An arginine stands out on the helical face of the target, a DUF4351 domain-containing protein from a Poribacteria bacterium. Its charged side chain lies beside a patch of hydrophobic residues, and a nanobody is modelled across both. All structures here are computed, and every change in binding is a prediction rather than a measurement.

Target sequence: MAKSMADVLREEGIKRGREEGKAQAKRENIIKLLQIRFENVPETVTQKVKRIRSLSRLNSLFEKAASIDSLDDFDE

Starting nanobody: QVQLQESGGGLVQAGGSLRLSCAVSGITSPPHAMYWYRQAPGKQRELVAIISKNLVPAYADSAKGRFTISRDNTKNTVYLQMDNLKPEDTAVYYCNAELNGRQYWGQGTQVTVSS

Computed backbone of the complex, before any changes:
């Protein structure tokens, strides 16, 4: 049975929602990692992370959060 | 002096399980955080998991759902339970302890996953 236009739109909506869920999970994971490592994570840092939309950038920041010596080195 | 000793590495078939341990000596209080990293040949060292002294964990995407970090603060030992192992998990696994704003590294233990 051929795909309808409604099936195509539904599949696109599921895919977009999955990608947005991955980005939100990564933002939360980065913030959690920083909170594990540093006693006080300023709201300015957490808000910067919450504004990032790119999964590629979020993946890079996760590795950076694990390796930096101080929050002053957490760029972006 | 602070020393970390990893154990439990070895050769295992794909789909199998392995449990790594790392004991920390030369300390007077539990480390602030303990980590597992890994480095495969030709690749950069990457975080696998971290756990706070309050037993709060975080995982890299590659570890979620298959690996479990835990620690025993009375033994100053961190563990990595690795399940459903895949050939791409083949690497040297390094223990790291964060204490007094400094990070201390173990020598690493080899994990080899064959198909």
């Amino acid at each position: 049975m051929a795909k309808s236009m409604a099936d195509v739109l539904r599949e696109e909506g599921i895919k977009r929602g999955r990608e947005e869920g991955k980005a939100q999970a990564k933002r939360e994971n980065i913030i959690k990692l920083l909170q594990i490592r540093f006693e006080n994570v300023p709201e300015t840092v957490t808000q910067k992370v919450k504004r990032i939309r790119s999964l590629s950038r979020l993946n890079s920041l996760f590795e950076k959060a694990a390796s930096i010596d101080s929050l002053d080195d957490f760029d972006e | 002096q602070v020393q970390l000793q990893e154990s439990g590495g070895g050769l295992v078939q794909a789909g199998g399980s392995l449990r790594l341990s790392c004991a920390v000596s030369g300390i007077t209080s539990p480390p602030h955080a303990m980590y597992w990293y890994r480095q495969a040949p030709g690749k950069q060292r990457e975080l696998v998991a971290i756990i706070s002294k309050n037993l709060v964990p975080a995982y890299a995407d590659s570890a979620k759902g298959r690996f479990t970090i835990s620690r025993d603060n009375t033994k100053n030992t961190v563990y990595l339970q690795m399940d459903n192992l895949k050939p791409e998990d083949t690497a040297v696994y390094y223990c790291n302890a964060e204490l007094n704003g400094r990070q201390y590294w173990g020598q690493g233990t080899q994990v080899t996953v064959s198909s």

Numbering runs sequentially along each chain, not by an antibody scheme. The target's arginine, R37, meets the binder's H32, Y35 and E98. Target L33, I36, F62 and A66 form the hydrophobic patch, covered by CDR2 and the framework residues L47 and A60, while binder D61 pairs with target K26. Each variant is made from the best design so far, called the parent sequence, and compared with it. All edits are to the binder.

## Variant 1: H32W and I50W

Tryptophans replace H32 in CDR1, which hydrogen-bonds to the backbone of target I36 and R37, and I50 in CDR2, which rests against target L33 and I36. The variant underperforms badly in silico. No reliable binding arrangement emerges; crowding is a plausible cause, though neither edit can be singled out.

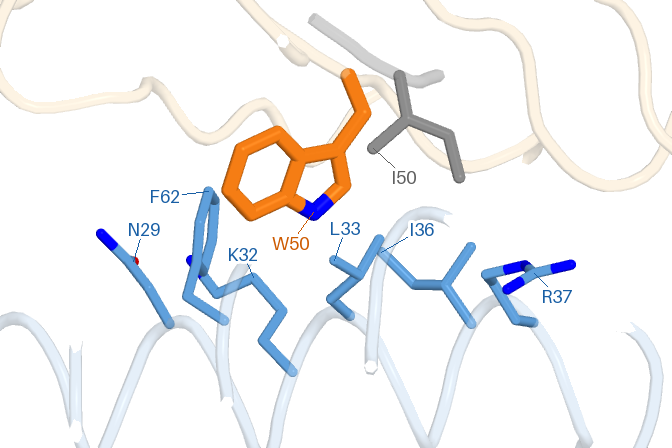
I50W near target L33, I36 and R37, with the old side chain gray, the new one orange and target residues blue. These views use one predicted model apiece and draw its polar contacts as dashes; the text goes by what most predictions agree on, which may be fewer bonds.

## Variant 2: P57R and A58V

In CDR2, P57 makes a backbone hydrogen bond to target K32, and A58 only grazes target N29, K32 and I36. The modelled interface improves, and both edits enter the parent sequence. R57 keeps the backbone bond, while V58 settles against target N29, K32 and F62. Valine probably fills space that alanine leaves empty, although R57 may also contribute.

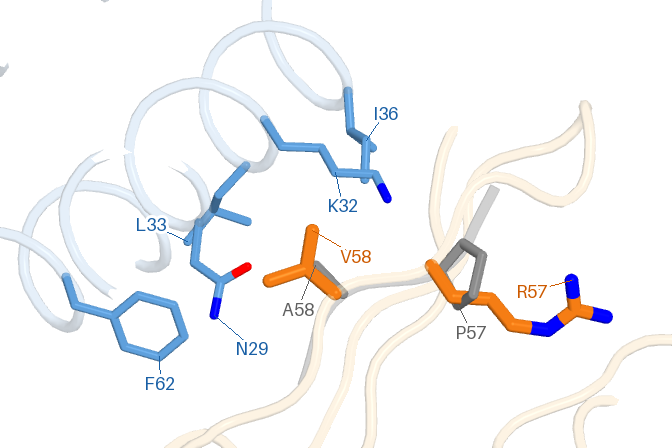
A58V and P57R with target N29, K32 and F62.

## Variant 3: S52D and V58P

CDR2's S52 lies against target I36, and V58 against target N29, K32 and F62. Editing them is expected to reduce affinity sharply. The nanobody shifts, D52 just brushes target L33, and P58 holds no steady contact. A charge beside the hydrophobic patch may be costly, and proline may distort the neighbouring backbone.

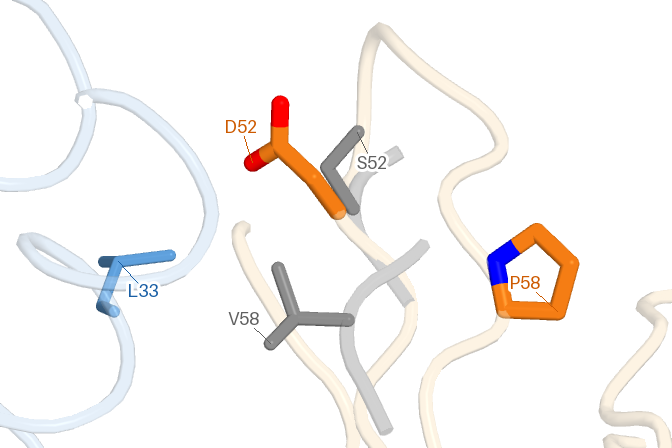
V58P and S52D near target L33, with the old binder laid onto the new pose.

## Variant 4: E98Y and Q103W

Two aromatics enter CDR3, where E98 forms a salt bridge with target R37 and Q103 lightly touches target R37 and A66. The modelled interface deteriorates greatly. Y98 finds no lasting partner, and W103 hardly reaches the arginine. Losing the charge pair is the likeliest explanation, but tryptophan's bulk could share the blame.

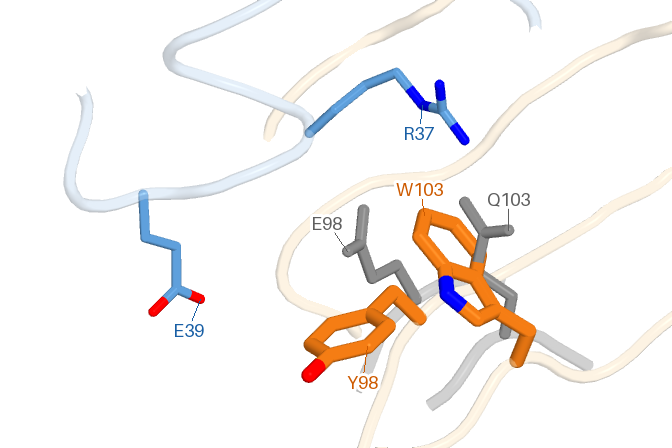
Q103W and E98Y near target R37 and E39, with the old binder laid onto the new pose.

## Variant 5: A33I and Y59N

A33 in CDR1 skims target I36, and Y59 in CDR2 skims target N29 and F62. This pair underperforms in silico. I33 now presses on target I36 and R37, and N59 bonds through its backbone to target N29. However, binder I50 loses its packing with target I36, and binder L47 with target A66, suggesting that new contacts displace existing ones.

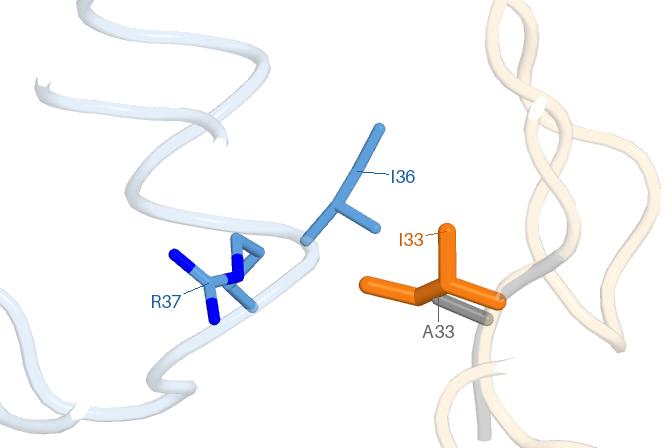
A33I beside target I36 and R37.

## Variant 6: I50N and S52R

Both CDR2 residues contact target I36, and I50 also covers target L33. Predicted binding falls far below that of the parent sequence. The nanobody can no longer be placed with confidence, perhaps because an amide and a long charged side chain make poor partners for a hydrocarbon surface.

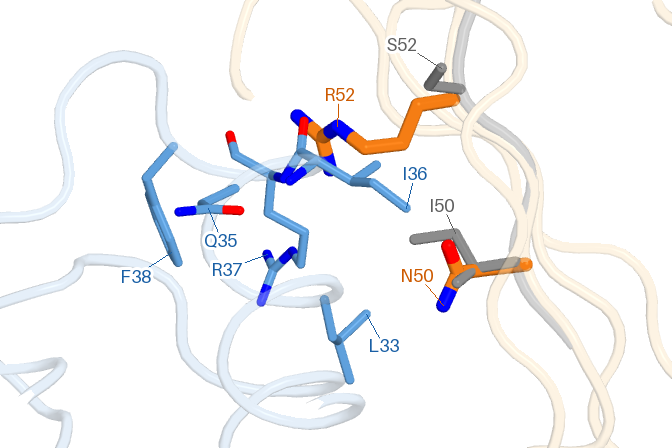
I50N and S52R near target L33, I36 and R37, with the variant laid onto the earlier design's pose.

## Variant 7: L99I and Q103R

In CDR3, L99 has no steady target contact, and Q103 only skirts target R37 and A66. The variant outperforms in silico and becomes the parent sequence. I99 stays off the target, while R103 hydrogen-bonds to the backbone of target A66. That bond may outweigh the repulsion from bringing a positive charge near target R37.

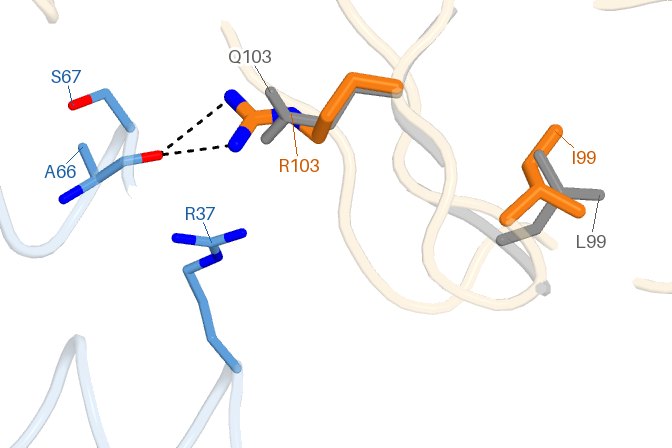
Q103R and L99I with target R37, A66 and S67.

## Variant 8: S52N and G101R

S52 sits against target I36, whereas G101 in CDR3 has no regular partner. These edits are expected to enhance affinity, and both are carried forward. N52 still meets target I36, and R101 makes no steady contact. Binder I50 gains target R37, and V58 trades target N29 for L33 and I36, although binder Y37 loses its bond to target A66. Closer hydrophobic packing may explain the gain.

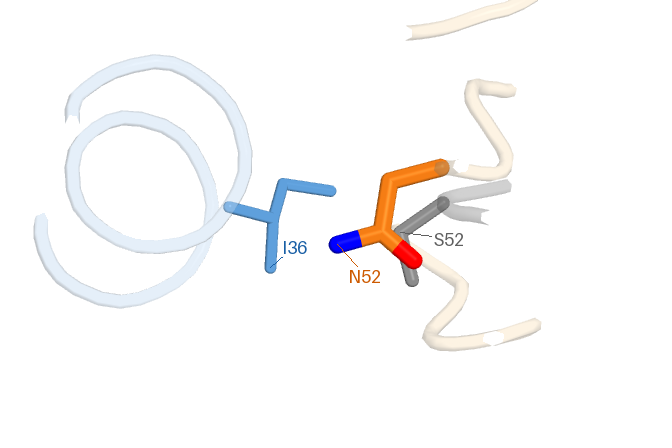
S52N beside target I36.

## Variant 9: R57E and I99L

One edit reverses the charge of R57, whose backbone bonds to target K32; the other restores leucine at position 99, which has no steady contact. Predicted affinity is essentially unchanged, so the parent sequence stays. E57 keeps the same bond, as one might expect of an interaction made through the main chain.

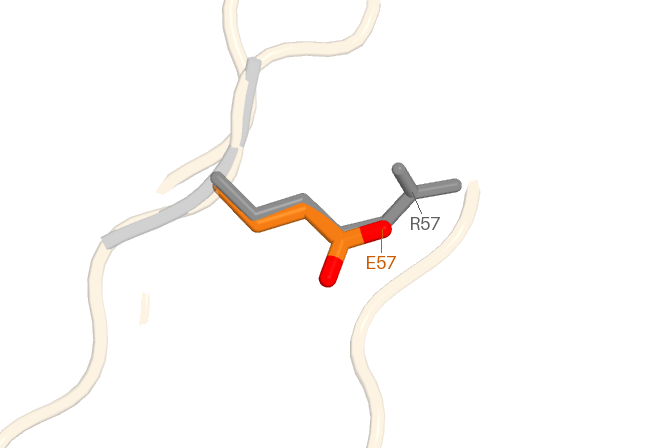
R57E, with no target residue close enough to be drawn.

## Variant 10: Y35W and R101T

Y35 in CDR1 hydrogen-bonds to target R37, while R101 holds no steady contact. The modelled interface deteriorates severely. W35 leans on target R37 and A66 without that bond, T101 remains unengaged, and binder L47 loses its backbone bond to target E63. The larger ring may disturb the surrounding fit.

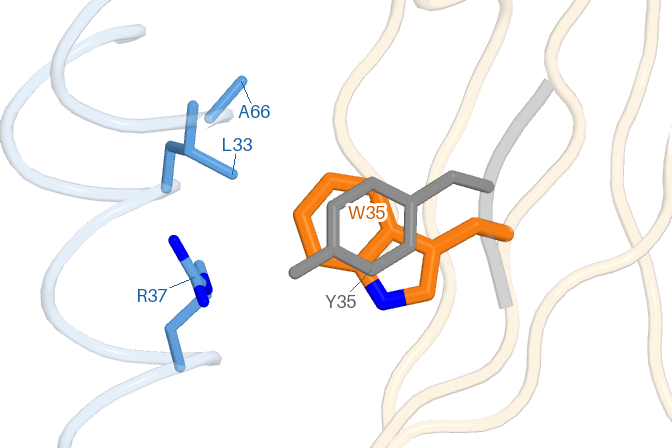
Y35W with target L33, R37 and A66.

## Variant 11: Y35L and V58Y

Leucine replaces the tyrosine bonded to target R37, and tyrosine replaces the valine nestled among target K32, L33, I36 and F62. A large loss of affinity is expected. L35 scarcely reaches the arginine, and Y58 retains only target L33 and F62. A new salt bridge from binder K53 to target E39 does not compensate. The ring may be too big for position 58, though L35 could also matter.

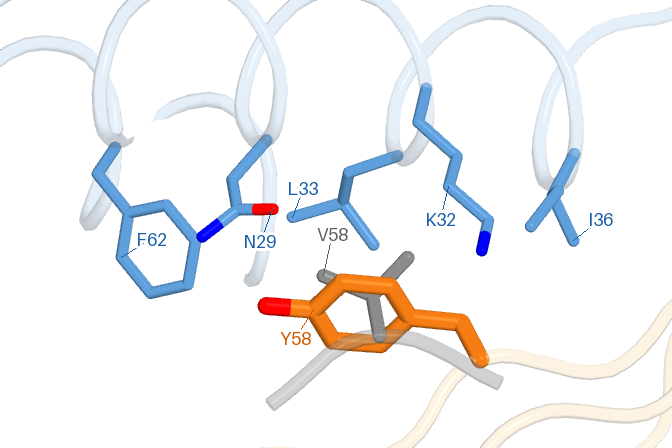
V58Y among target K32, L33, I36 and F62.

## Variant 12: I50W and V58E

I50 and V58 share target L33 and I36 at the heart of the hydrophobic patch. In silico, the variant underperforms by a wide margin. There is no dependable complex to inspect, but wedging in tryptophan and burying a carboxylate are both plausible costs. Both variants containing I50W end this way, each with a different accompanying edit.

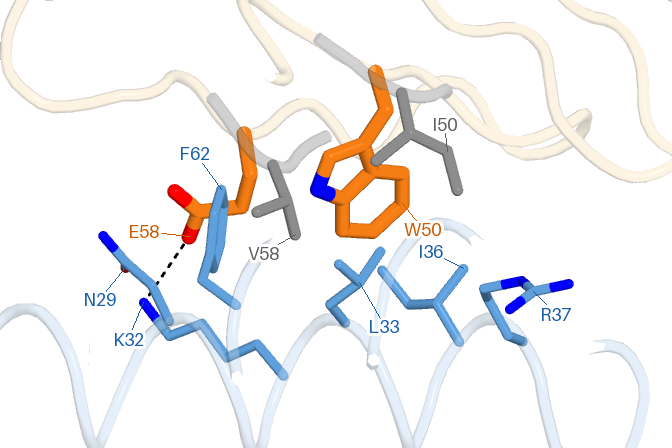
V58E and I50W with target L33, I36, R37 and F62.

## Variant 13: I50L and R101E

I50, which touches target L33, I36 and R37, becomes its isomer, and the unengaged R101 reverses charge. The modelled interface is about as good as before, and neither edit is kept. L50 still covers target L33 and I36, which seems sufficient, and E101 finds no steady partner.

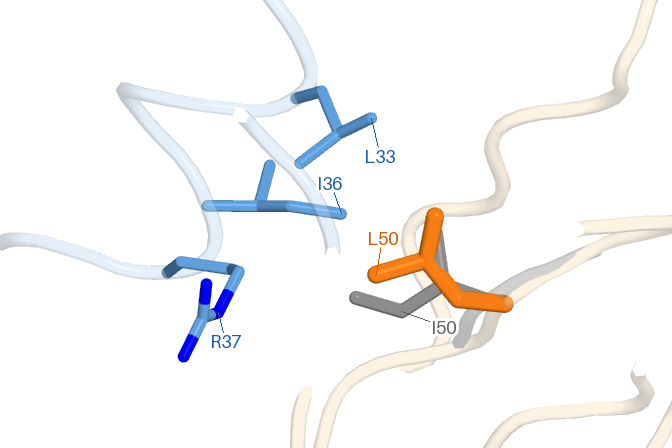
I50L against target L33, I36 and R37.

## Variant 14: Y35S and V58I

Y35, bonded to target R37, shrinks to serine, while V58 on the hydrophobic patch grows by one carbon. The variant performs on a par with the parent sequence in silico and does not replace it. S35 loses steady contact, I58 meets target N29, K32 and F62, and binder Y37 engages target A66. The tyrosine's hydrogen bond thus appears dispensable or replaceable, so its loss alone is unlikely to explain variants 10 and 11.

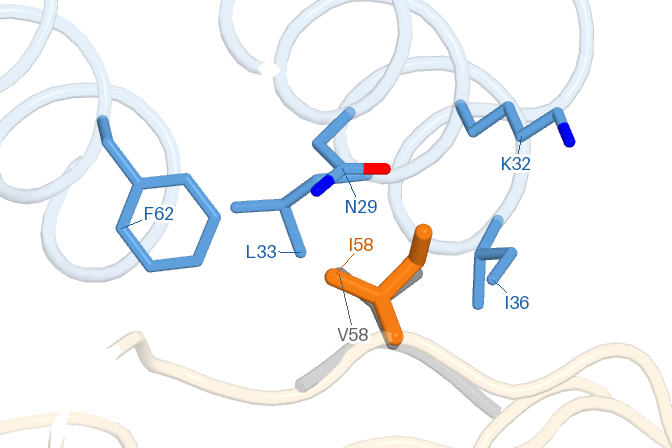
V58I with target N29, K32 and F62.

## Variant 15: H32L and V56I

H32 bonds to the backbone of target I36 and R37, and V56 in CDR2 rests on target I36. Little change in affinity is expected, and the parent sequence stands. L32 gives up the bonds, I56 keeps its contact, and binder Y35 gains packing with target A66. The contacts do not clearly explain why the lost bonds cost so little.

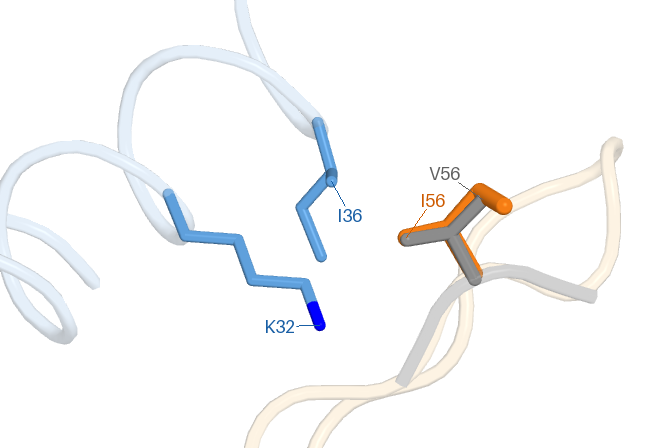
V56I near target K32 and I36.

## Variant 16: I50V and Y59L

Smaller side chains replace I50, which spans target L33, I36 and R37, and Y59, whose backbone bonds to target N29. Predicted binding holds level, and the edits are not retained. V50 reaches only target I36, while L59 preserves the backbone bond. Position 50 apparently tolerates modest trimming when it stays aliphatic.

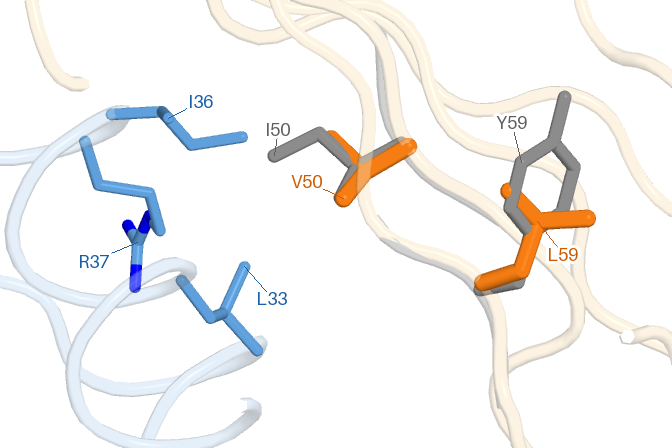
I50V and Y59L with target L33, I36 and R37.

## Variant 17: R57M and R103V

Two binder arginines are replaced: R57, bonded through its backbone to target K32, and R103, bonded to the backbone of target A66. The modelled interface deteriorates steeply. M57 keeps its bond, but V103 loses steady contact, and binder H32, L47 and Y59 each lose hydrogen bonding. Since position 57 accepts glutamate in variant 9, R103V is the likelier cause.

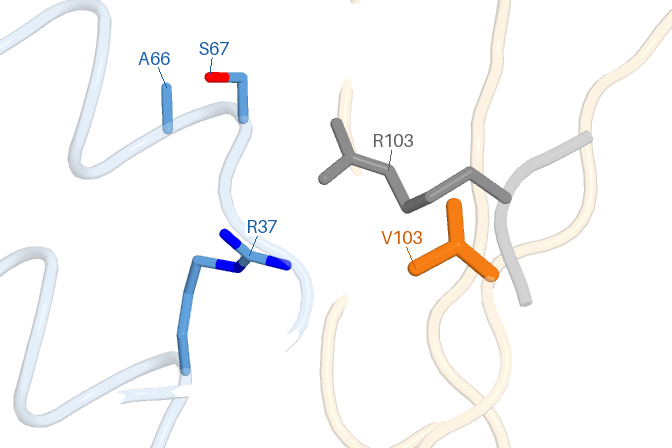
R103V near target R37, A66 and S67.

## What this target wants

The best design is variant 8, which far outperforms the starting nanobody in silico and has a confidently modelled interface. It carries S52N, P57R, A58V, L99I, G101R and Q103R.

Final sequence: QVQLQESGGGLVQAGGSLRLSCAVSGITSPPHAMYWYRQAPGKQRELVAIINKNLVRVYADSAKGRFTISRDNTKNTVYLQMDNLKPEDTAVYYCNAEINRRRYWGQGTQVTVSS

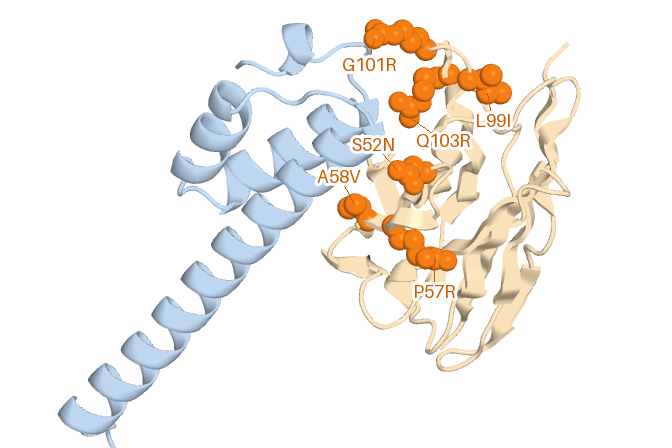
The whole final complex, with the target pale blue, the binder pale orange and side chains that differ from the start as orange spheres.

Because the edits come in pairs, preferences at single positions remain inferences. The predictions favor compact aliphatic side chains over target L33, I36 and F62: isoleucine, leucine or valine at binder position 50, and valine or isoleucine at 56 and 58. A small neutral residue, serine or asparagine, suits position 52. Framework L47, A60 and D61 add contacts, but no variant tests them.

Around target R37, the predictions favor binder E98 for its salt bridge and binder R103 for its reach to the backbone of target A66. Binder position 35 accepts tyrosine, or serine alongside V58I, whereas variants with tryptophan or leucine there fare much worse. Positions 57 and 59 bond through the backbone and allow some variety, and position 101 accepts either charge.

The edits to avoid, as modelled, are large aromatics at 50 or 58, polar or charged replacements at those positions, a charge at 52, proline at 58, and removal of the polar contacts made by E98 and R103.